# Side-chain swaps in a nanobody against a Streptomyces transcriptional regulator

The target is a transcriptional regulator from Streptomyces, possibly just one domain of it.

Target sequence: MAALDDPADPRAVLGAVLNEFLPLDEQRRSALRVFVAYYVRSLTDPALAEVFLHASQPLEQLVAGLIRQAGAAPGVDPGREADLLVSGVTGLGMDVLHGRRTLADVRTTLDHHLDRILPAR

Starting nanobody, numbered sequentially along the chain: QVQLVESGGGLVQAGGSLRLSCAASGILLAVMTPAWYRQDPGKQRALVARIDLLDNTNYDDSVKGRFTISRDNAKNTVHLQMNSLKPEDTAVYYCNAARYFFIVQYWGQGTQVTVSS

Predicted structure:
Amino acid sequence: MAALDDPADPRAVLGAVLNEFLPLDEQRRSALRVFVAYYVRSLTDPALAEVFLHASQPLEQLVAGLIRQAGAAPGVDPGREADLLVSGVTGLGMDVLHGRRTLADVRTTLDHHLDRILPAR
Amino acid sequence: QVQLVESGGGLVQAGGSLRLSCAASGILLAVMTPAWYRQDPGKQRALVARIDLLDNTNYDDSVKGRFTISRDNAKNTVHLQMNSLKPEDTAVYYCNAARYFFIVQYWGQGTQVTVSS
């Protein structure tokens, strides 16, 4: 993955952020596998749970901020959308790892949702 | 492939300044927690400075007020401005980035900083 195509465009940045959680190449595929293994272990390991509890909020805040900057549609709550997107992209990434969904379908789903919450400006 | 490439090290007189840079490829630093570590001769790597996703910074007590970590998400780089350098700052400095909240970590090859008295 290279530098951003348009770092001033919050929609482009948001797309790049979400793409970090998809197995777009072997490096990201391997990293996502490691992450998922540790996430599952954290459900029964309190020390590891503390790491996840304290680390996840900055990402959700970043995503919510990007949604605000991109111009959320009326009635869209950027904080709630960020919560859903961060958890959802992880789940979609796992579906691709399993072979349950294709990467193309997952990207279409994410684009569809982003188009709903961030109308074209 | 993920690569972190440090630059800006070298020899400097005590009281001087250096600016370390780390260029990242294969990862997006905007969603990472970049950090600088250093390894004193004969010791293990120790955290020098870290910057989180919201740009909150954390510094080792020995460098606080003298060193500043920053990042440029547009250029995908992280920097360490080192002022008022002391001979005890002599070490190999390593760029570090962590994906997924420190679960998956990447390291640069290191750059030598030598502060002469």

Every structure here is a computer prediction, and every outcome is computed from the modelled interface rather than measured.

## 1. What does N to D at position 58 do?

The design scores above the starting nanobody and becomes the baseline. Position 58 lies in the binder's CDR2, where neither asparagine nor aspartate makes steady contact with the target. Elsewhere, framework residue N76 now rests against the target's A3, but the contacts do not show how the added negative charge leads to the predicted gain.

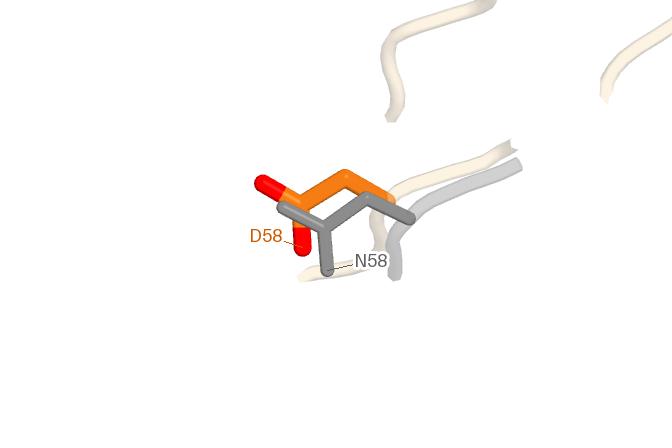
N to D at binder position 58, in the close-up colours of gray for the old side chain, orange for the new and blue for target residues, none of which is near enough to appear here. Dashes in these pictures mark polar contacts in a single prediction; the discussion ignores those that don't recur across predictions.

## 2. How does F to R at position 101 fare?

This swap brings a predicted gain and joins D58 in the baseline. The CDR3 phenylalanine lies against the target's F35, F52, A55 and S56, whereas arginine only brushes V51, H54, S56 and P58. Arginine may suit a partly exposed site, since its charged tip can stay in water, but the lighter contacts do not themselves explain the result.

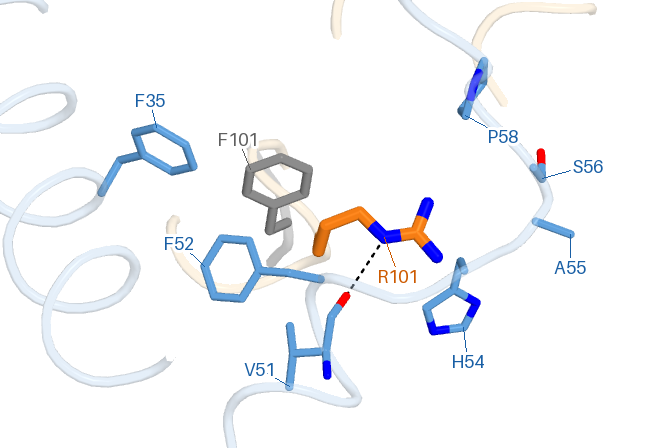
F to R at binder position 101, with target residues including F35, V51, F52 and S56.

## 3. What happens with V to W at position 31?

The design scores far below the baseline, so valine stays. In CDR1, V31 nestles against the target's V17, E20 and F21. With tryptophan, the binder has no reliably predicted placement on the target. A likely reason is that the large double ring cannot fit a space that a small side chain already fills.

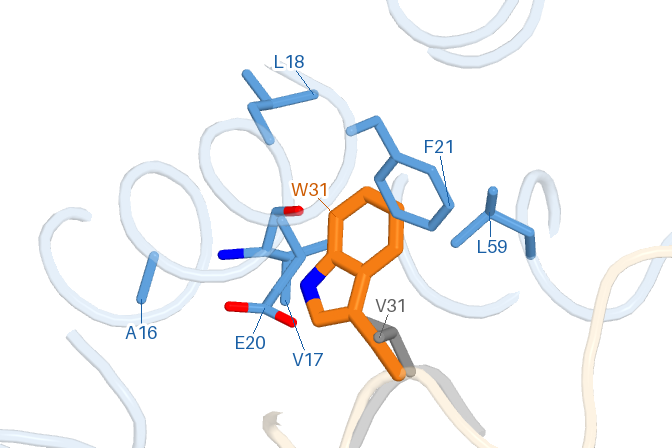
V to W at binder position 31, with the variant laid onto the earlier pose beside target residues including V17, E20 and F21.

## 4. What comes of Y to T at position 100?

The result is a predicted loss, and the swap is dropped. The binder's Y100, in CDR3, sits against a hydrophobic patch formed by the target's F21, A31 and F35. Threonine makes no lasting contact, probably because it is too short to reach.

Its neighbours partly fill in, with R99 meeting the target's A31 and R101 meeting F35, while the binder's L28 loses touch with the target's A3. The new contacts appear to be a poor substitute for the ring.

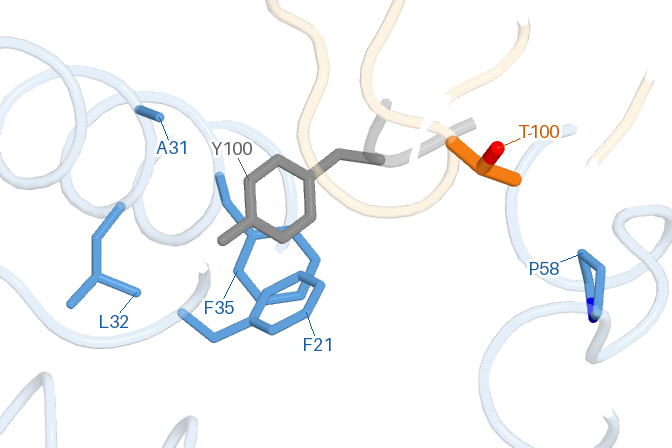
Y to T at binder position 100, with target residues including F21, A31 and F35.

## 5. How does R to N at position 99 score?

It falls far below the baseline, which keeps its arginine. R99, in CDR3, forms a salt bridge with the target's E20 and a hydrogen bond to that residue's backbone. Asparagine is shorter and uncharged, so it cannot make the salt bridge, and the modelled binding arrangement becomes uncertain. This suggests that the charge pair helps anchor the nanobody.

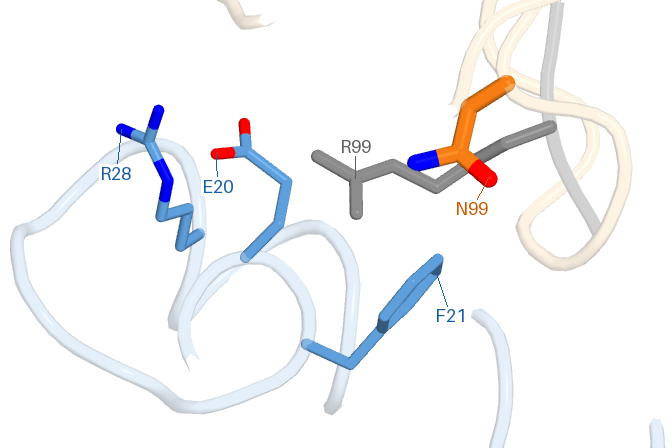
R to N at binder position 99, with the target's E20, F21 and R28.

## 6. What does Y to L at position 100 change?

This design scores below the baseline and is set aside. Where tyrosine meets the target's F21, A31 and F35, leucine meets V17, F21 and L59, and the whole binder shifts.

In the new pose, the binder's V31, D52 and L53 pick up the target's A16, L62 and V17, respectively. The binder's V2 leaves the target's Q27, and its L28 leaves the target's A16 and V17. Hydrophobicity alone seems insufficient at position 100 to hold the earlier arrangement.

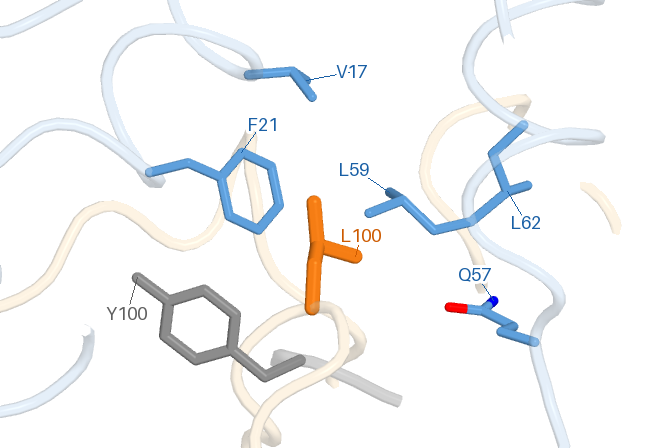
Y to L at binder position 100, with the old binder laid onto the new pose near target residues including V17, F21 and L59.

## 7. What follows from L to R at position 53?

A large predicted loss follows, and leucine is retained. The binder's L53, in CDR2, presses against the target's P58 and L59. With arginine there, the prediction finds no trustworthy pose. These nonpolar side chains offer nothing to balance a charge, so they plausibly prefer a nonpolar partner.

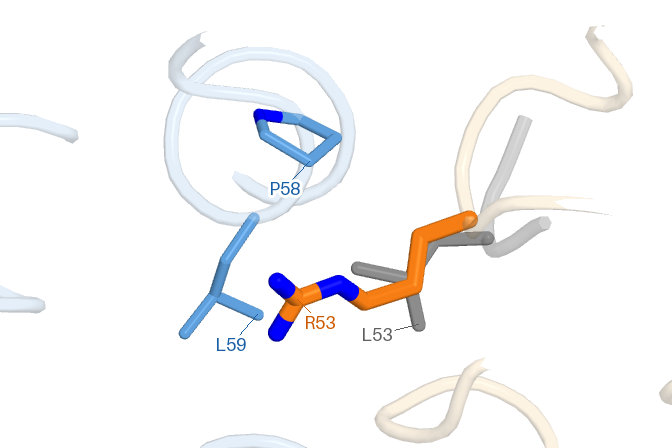
L to R at binder position 53, with the target's P58 and L59.

## 8. How do L to Y at position 54 and V to Y at position 104 fare together?

The pair scores far below the baseline, and neither swap is kept. The binder's L54, in CDR2, touches the target's P58 and Q61, while V104, in CDR3, touches the target's A31 and V34. With both tyrosines in place, the complex cannot be modelled with confidence. The larger rings may crowd either site, but this design cannot show which swap is responsible.

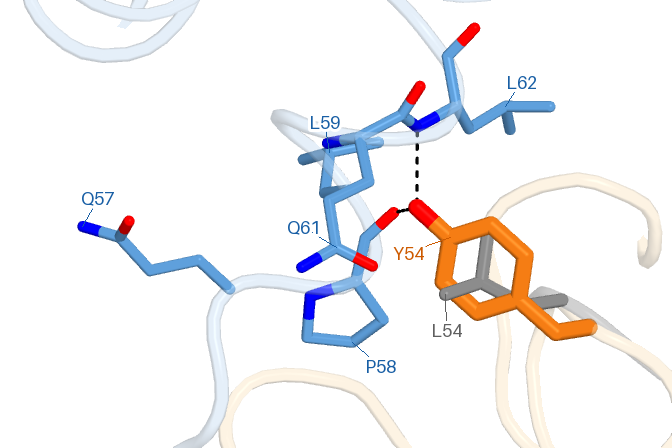
L to Y at binder position 54, with target residues including P58, Q61 and L62.

## 9. What is the effect of Y to H at position 100?

Histidine gives a predicted loss, so the baseline is unchanged. Like tyrosine, it lies against the target's F21, A31 and F35. The binder's R99 gains contact with the target's A31, and R101 forms a salt bridge with the target's E60. However, the binder's L28 loses its packing on the target's A16 and V17 and its backbone hydrogen bond to E20.

The smaller, more polar ring may cover the patch less well. Together with threonine and leucine, this result points to a preference for a large aromatic side chain.

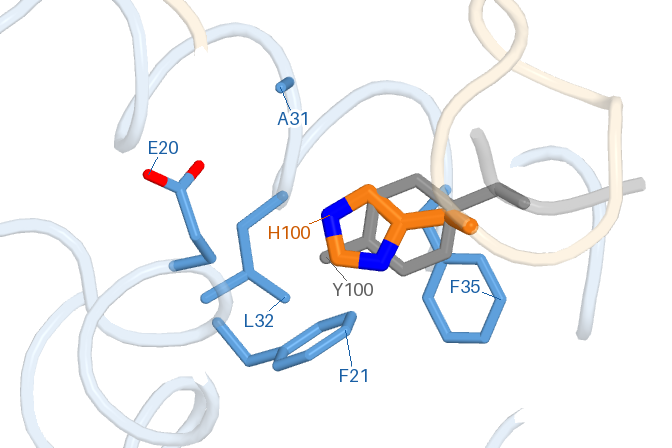
Y to H at binder position 100, with target residues including F21, A31 and F35.

## 10. Where does V to P at position 31 leave the design?

It scores above the baseline, and proline is carried forward. P31 keeps valine's contacts with the target's V17, E20 and F21. Elsewhere, the binder's L28 loses the target's A3, and R99 comes close to the target's R28, a like charge.

These changes do not account for the gain. Proline restricts the backbone and may steady CDR1, and it is compact, which fits the limited room suggested by the tryptophan design.

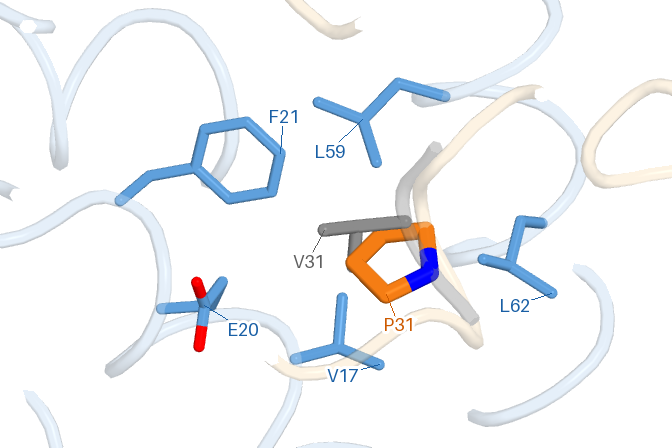
V to P at binder position 31, with target residues including V17, E20 and F21.

## 11. What does Y to L at position 106 bring?

It brings a predicted loss and is not adopted. The binder's Y106, at the end of CDR3, hydrogen-bonds to the target's Q27. Leucine has no polar group on its side chain and only grazes that glutamine. Losing the hydrogen bond is the likeliest cause, though the ring's reach may matter too.

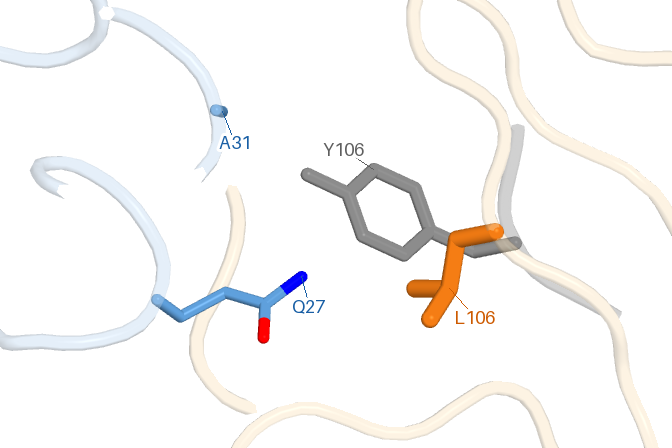
Y to L at binder position 106, with the target's Q27 and A31.

## 12. What happens with L to H at position 53 and Y to F at position 106?

The design lands far below the baseline, and both swaps are discarded. The binder's L53 rests on the target's P58, L59 and L62, and Y106 bonds to the target's Q27. After the swaps the pose moves, and neither H53 nor F106 holds a steady contact.

Histidine brings polarity to a nonpolar site, while phenylalanine lacks tyrosine's hydroxyl. Either could contribute, in line with the earlier single swaps at these positions, but their shares cannot be separated.

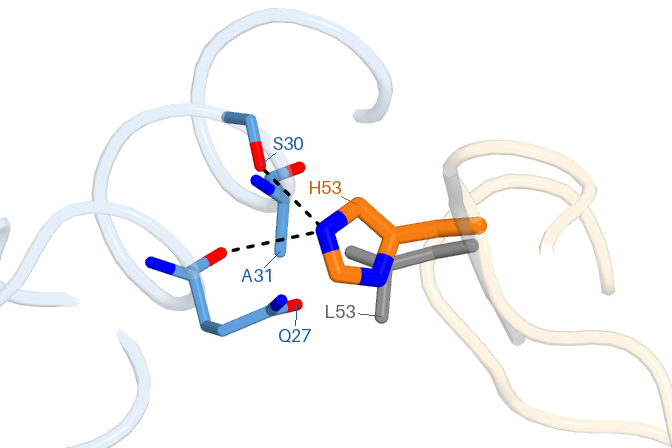
L to H at binder position 53, with the old binder laid onto the new pose and the target's Q27, S30 and A31 drawn.

## 13. How does F to G at position 102 turn out?

This is a predicted gain, and glycine enters the baseline. Neither residue at this CDR3 position has a consistent contact with the target. Nearby, though, the binder's I103 gains packing on the target's F35, and Y106 on Q27. Removing a bulky ring and freeing the backbone may let the loop settle closer.

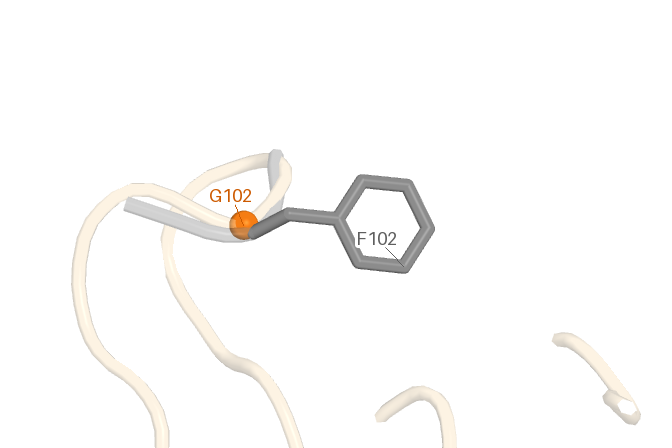
F to G at binder position 102, with no target residue near enough to draw.

## 14. What do T to E at position 33 and P to L at position 34 do together?

They score above the baseline, and both are carried forward. Neither of these CDR1 positions steadily touches the target before or after, so the contacts leave the gain unexplained. An effect on the binder's own loop shape is possible, and neither swap can be credited alone.

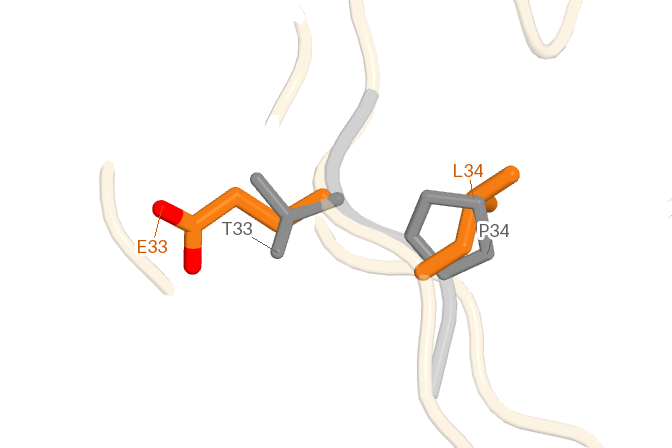
T to E at binder position 33 and P to L at position 34, with no target residue near enough to draw.

## 15. What comes of L to S at position 28 and R to Y at position 101?

Together they produce a large predicted loss, and the baseline stands. The binder's L28, in CDR1, lies against the target's L4, A16, V17 and E20. Serine preserves the backbone hydrogen bond to E20 but gives up that packing.

In this baseline, R101 contacts the target's V51 and F52 and hydrogen-bonds to the backbone of S56. Tyrosine contacts the target's F35, V51 and F52 without that bond. The binder's P31 also loses the target's V17, and A74 loses the target's P7. Both the lost hydrophobic cover and the lost bond could matter, and the paired swaps do not tell them apart.

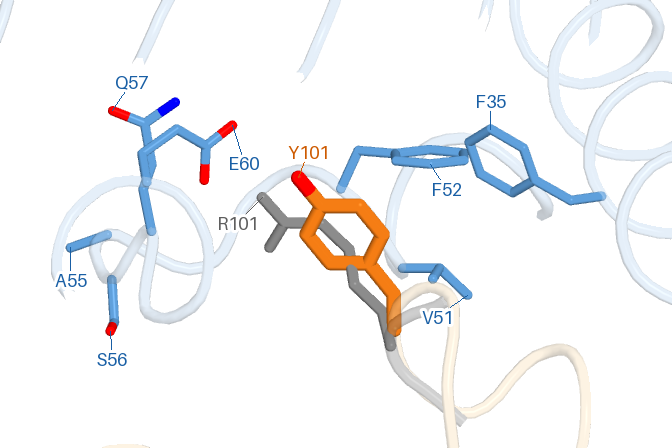
R to Y at binder position 101, with target residues including F35, V51, F52 and S56.

## 16. How do Y to R at position 100 and Y to E at position 106 score?

They score far below the baseline, and both tyrosines stay. R100 keeps tyrosine's contacts with the target's F21, A31, L32 and F35 and adds a hydrogen bond to the backbone of F21, but it puts a charge on a hydrophobic patch. E106 has no steady contact, whereas Y106 both bonds to and rests on the target's Q27.

The binder's R99 also loses its packing on the target's E20 and its bond to that backbone, and N76 loses a bond to the backbone of the target's A2. Either swap may drive the loss.

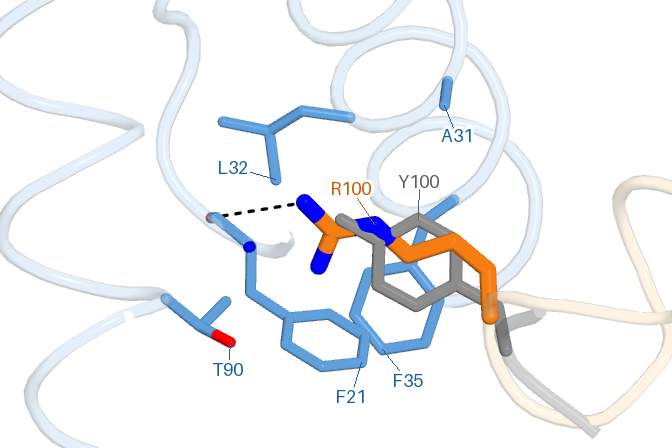
Y to R at binder position 100, with target residues including F21, A31, L32 and F35.

## Which design comes out on top?

Design 14 is the best overall, scoring far above the start with a confidently predicted interface. It carries V to P at position 31, T to E at 33, P to L at 34, N to D at 58, F to R at 101 and F to G at 102.

Final sequence: QVQLVESGGGLVQAGGSLRLSCAASGILLAPMELAWYRQDPGKQRALVARIDLLDNTDYDDSVKGRFTISRDNAKNTVHLQMNSLKPEDTAVYYCNAARYRGIVQYWGQGTQVTVSS

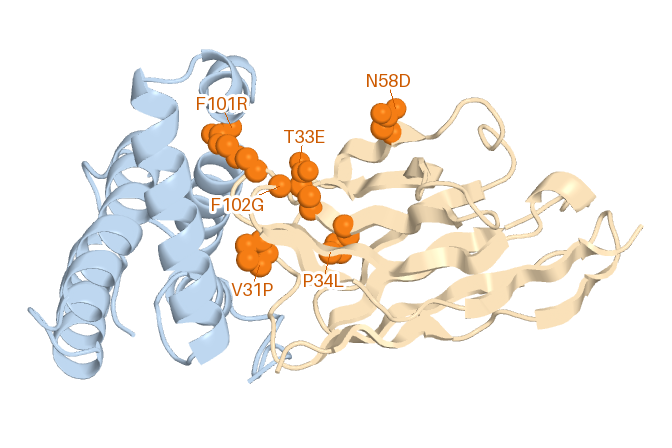
The whole final complex, with the target in pale blue, the binder in pale orange and the side chains that differ from the start as orange spheres.

## What does this target want from a binder?

In CDR3, the predictions favor a large aromatic residue, Y100, on the target's F21, A31, L32 and F35. They also favor a long positive side chain, R99, paired with the target's E20, and a hydrogen-bonding ring, Y106, at the target's Q27. R101, which reaches the backbone of the target's S56, is preferred to phenylalanine. I103 and V104 add nonpolar contacts around the target's V34, F35, Y38 and F52, though neither is tested alone.

In CDR1 and CDR2, the predictions favor a compact residue, P31, against the target's V17, E20 and F21, and a nonpolar L53 against the target's P58, L59 and L62. The leucines at binder positions 28 and 54 extend this packing, but the evidence for keeping them comes from paired swaps. Away from direct contact, D58, G102 and the E33 and L34 pair bring predicted gains.

The predictions argue against bulk at binder position 31, a positive charge at 53, a short neutral residue at 99, smaller replacements for Y100 and loss of the hydrogen bond from Y106.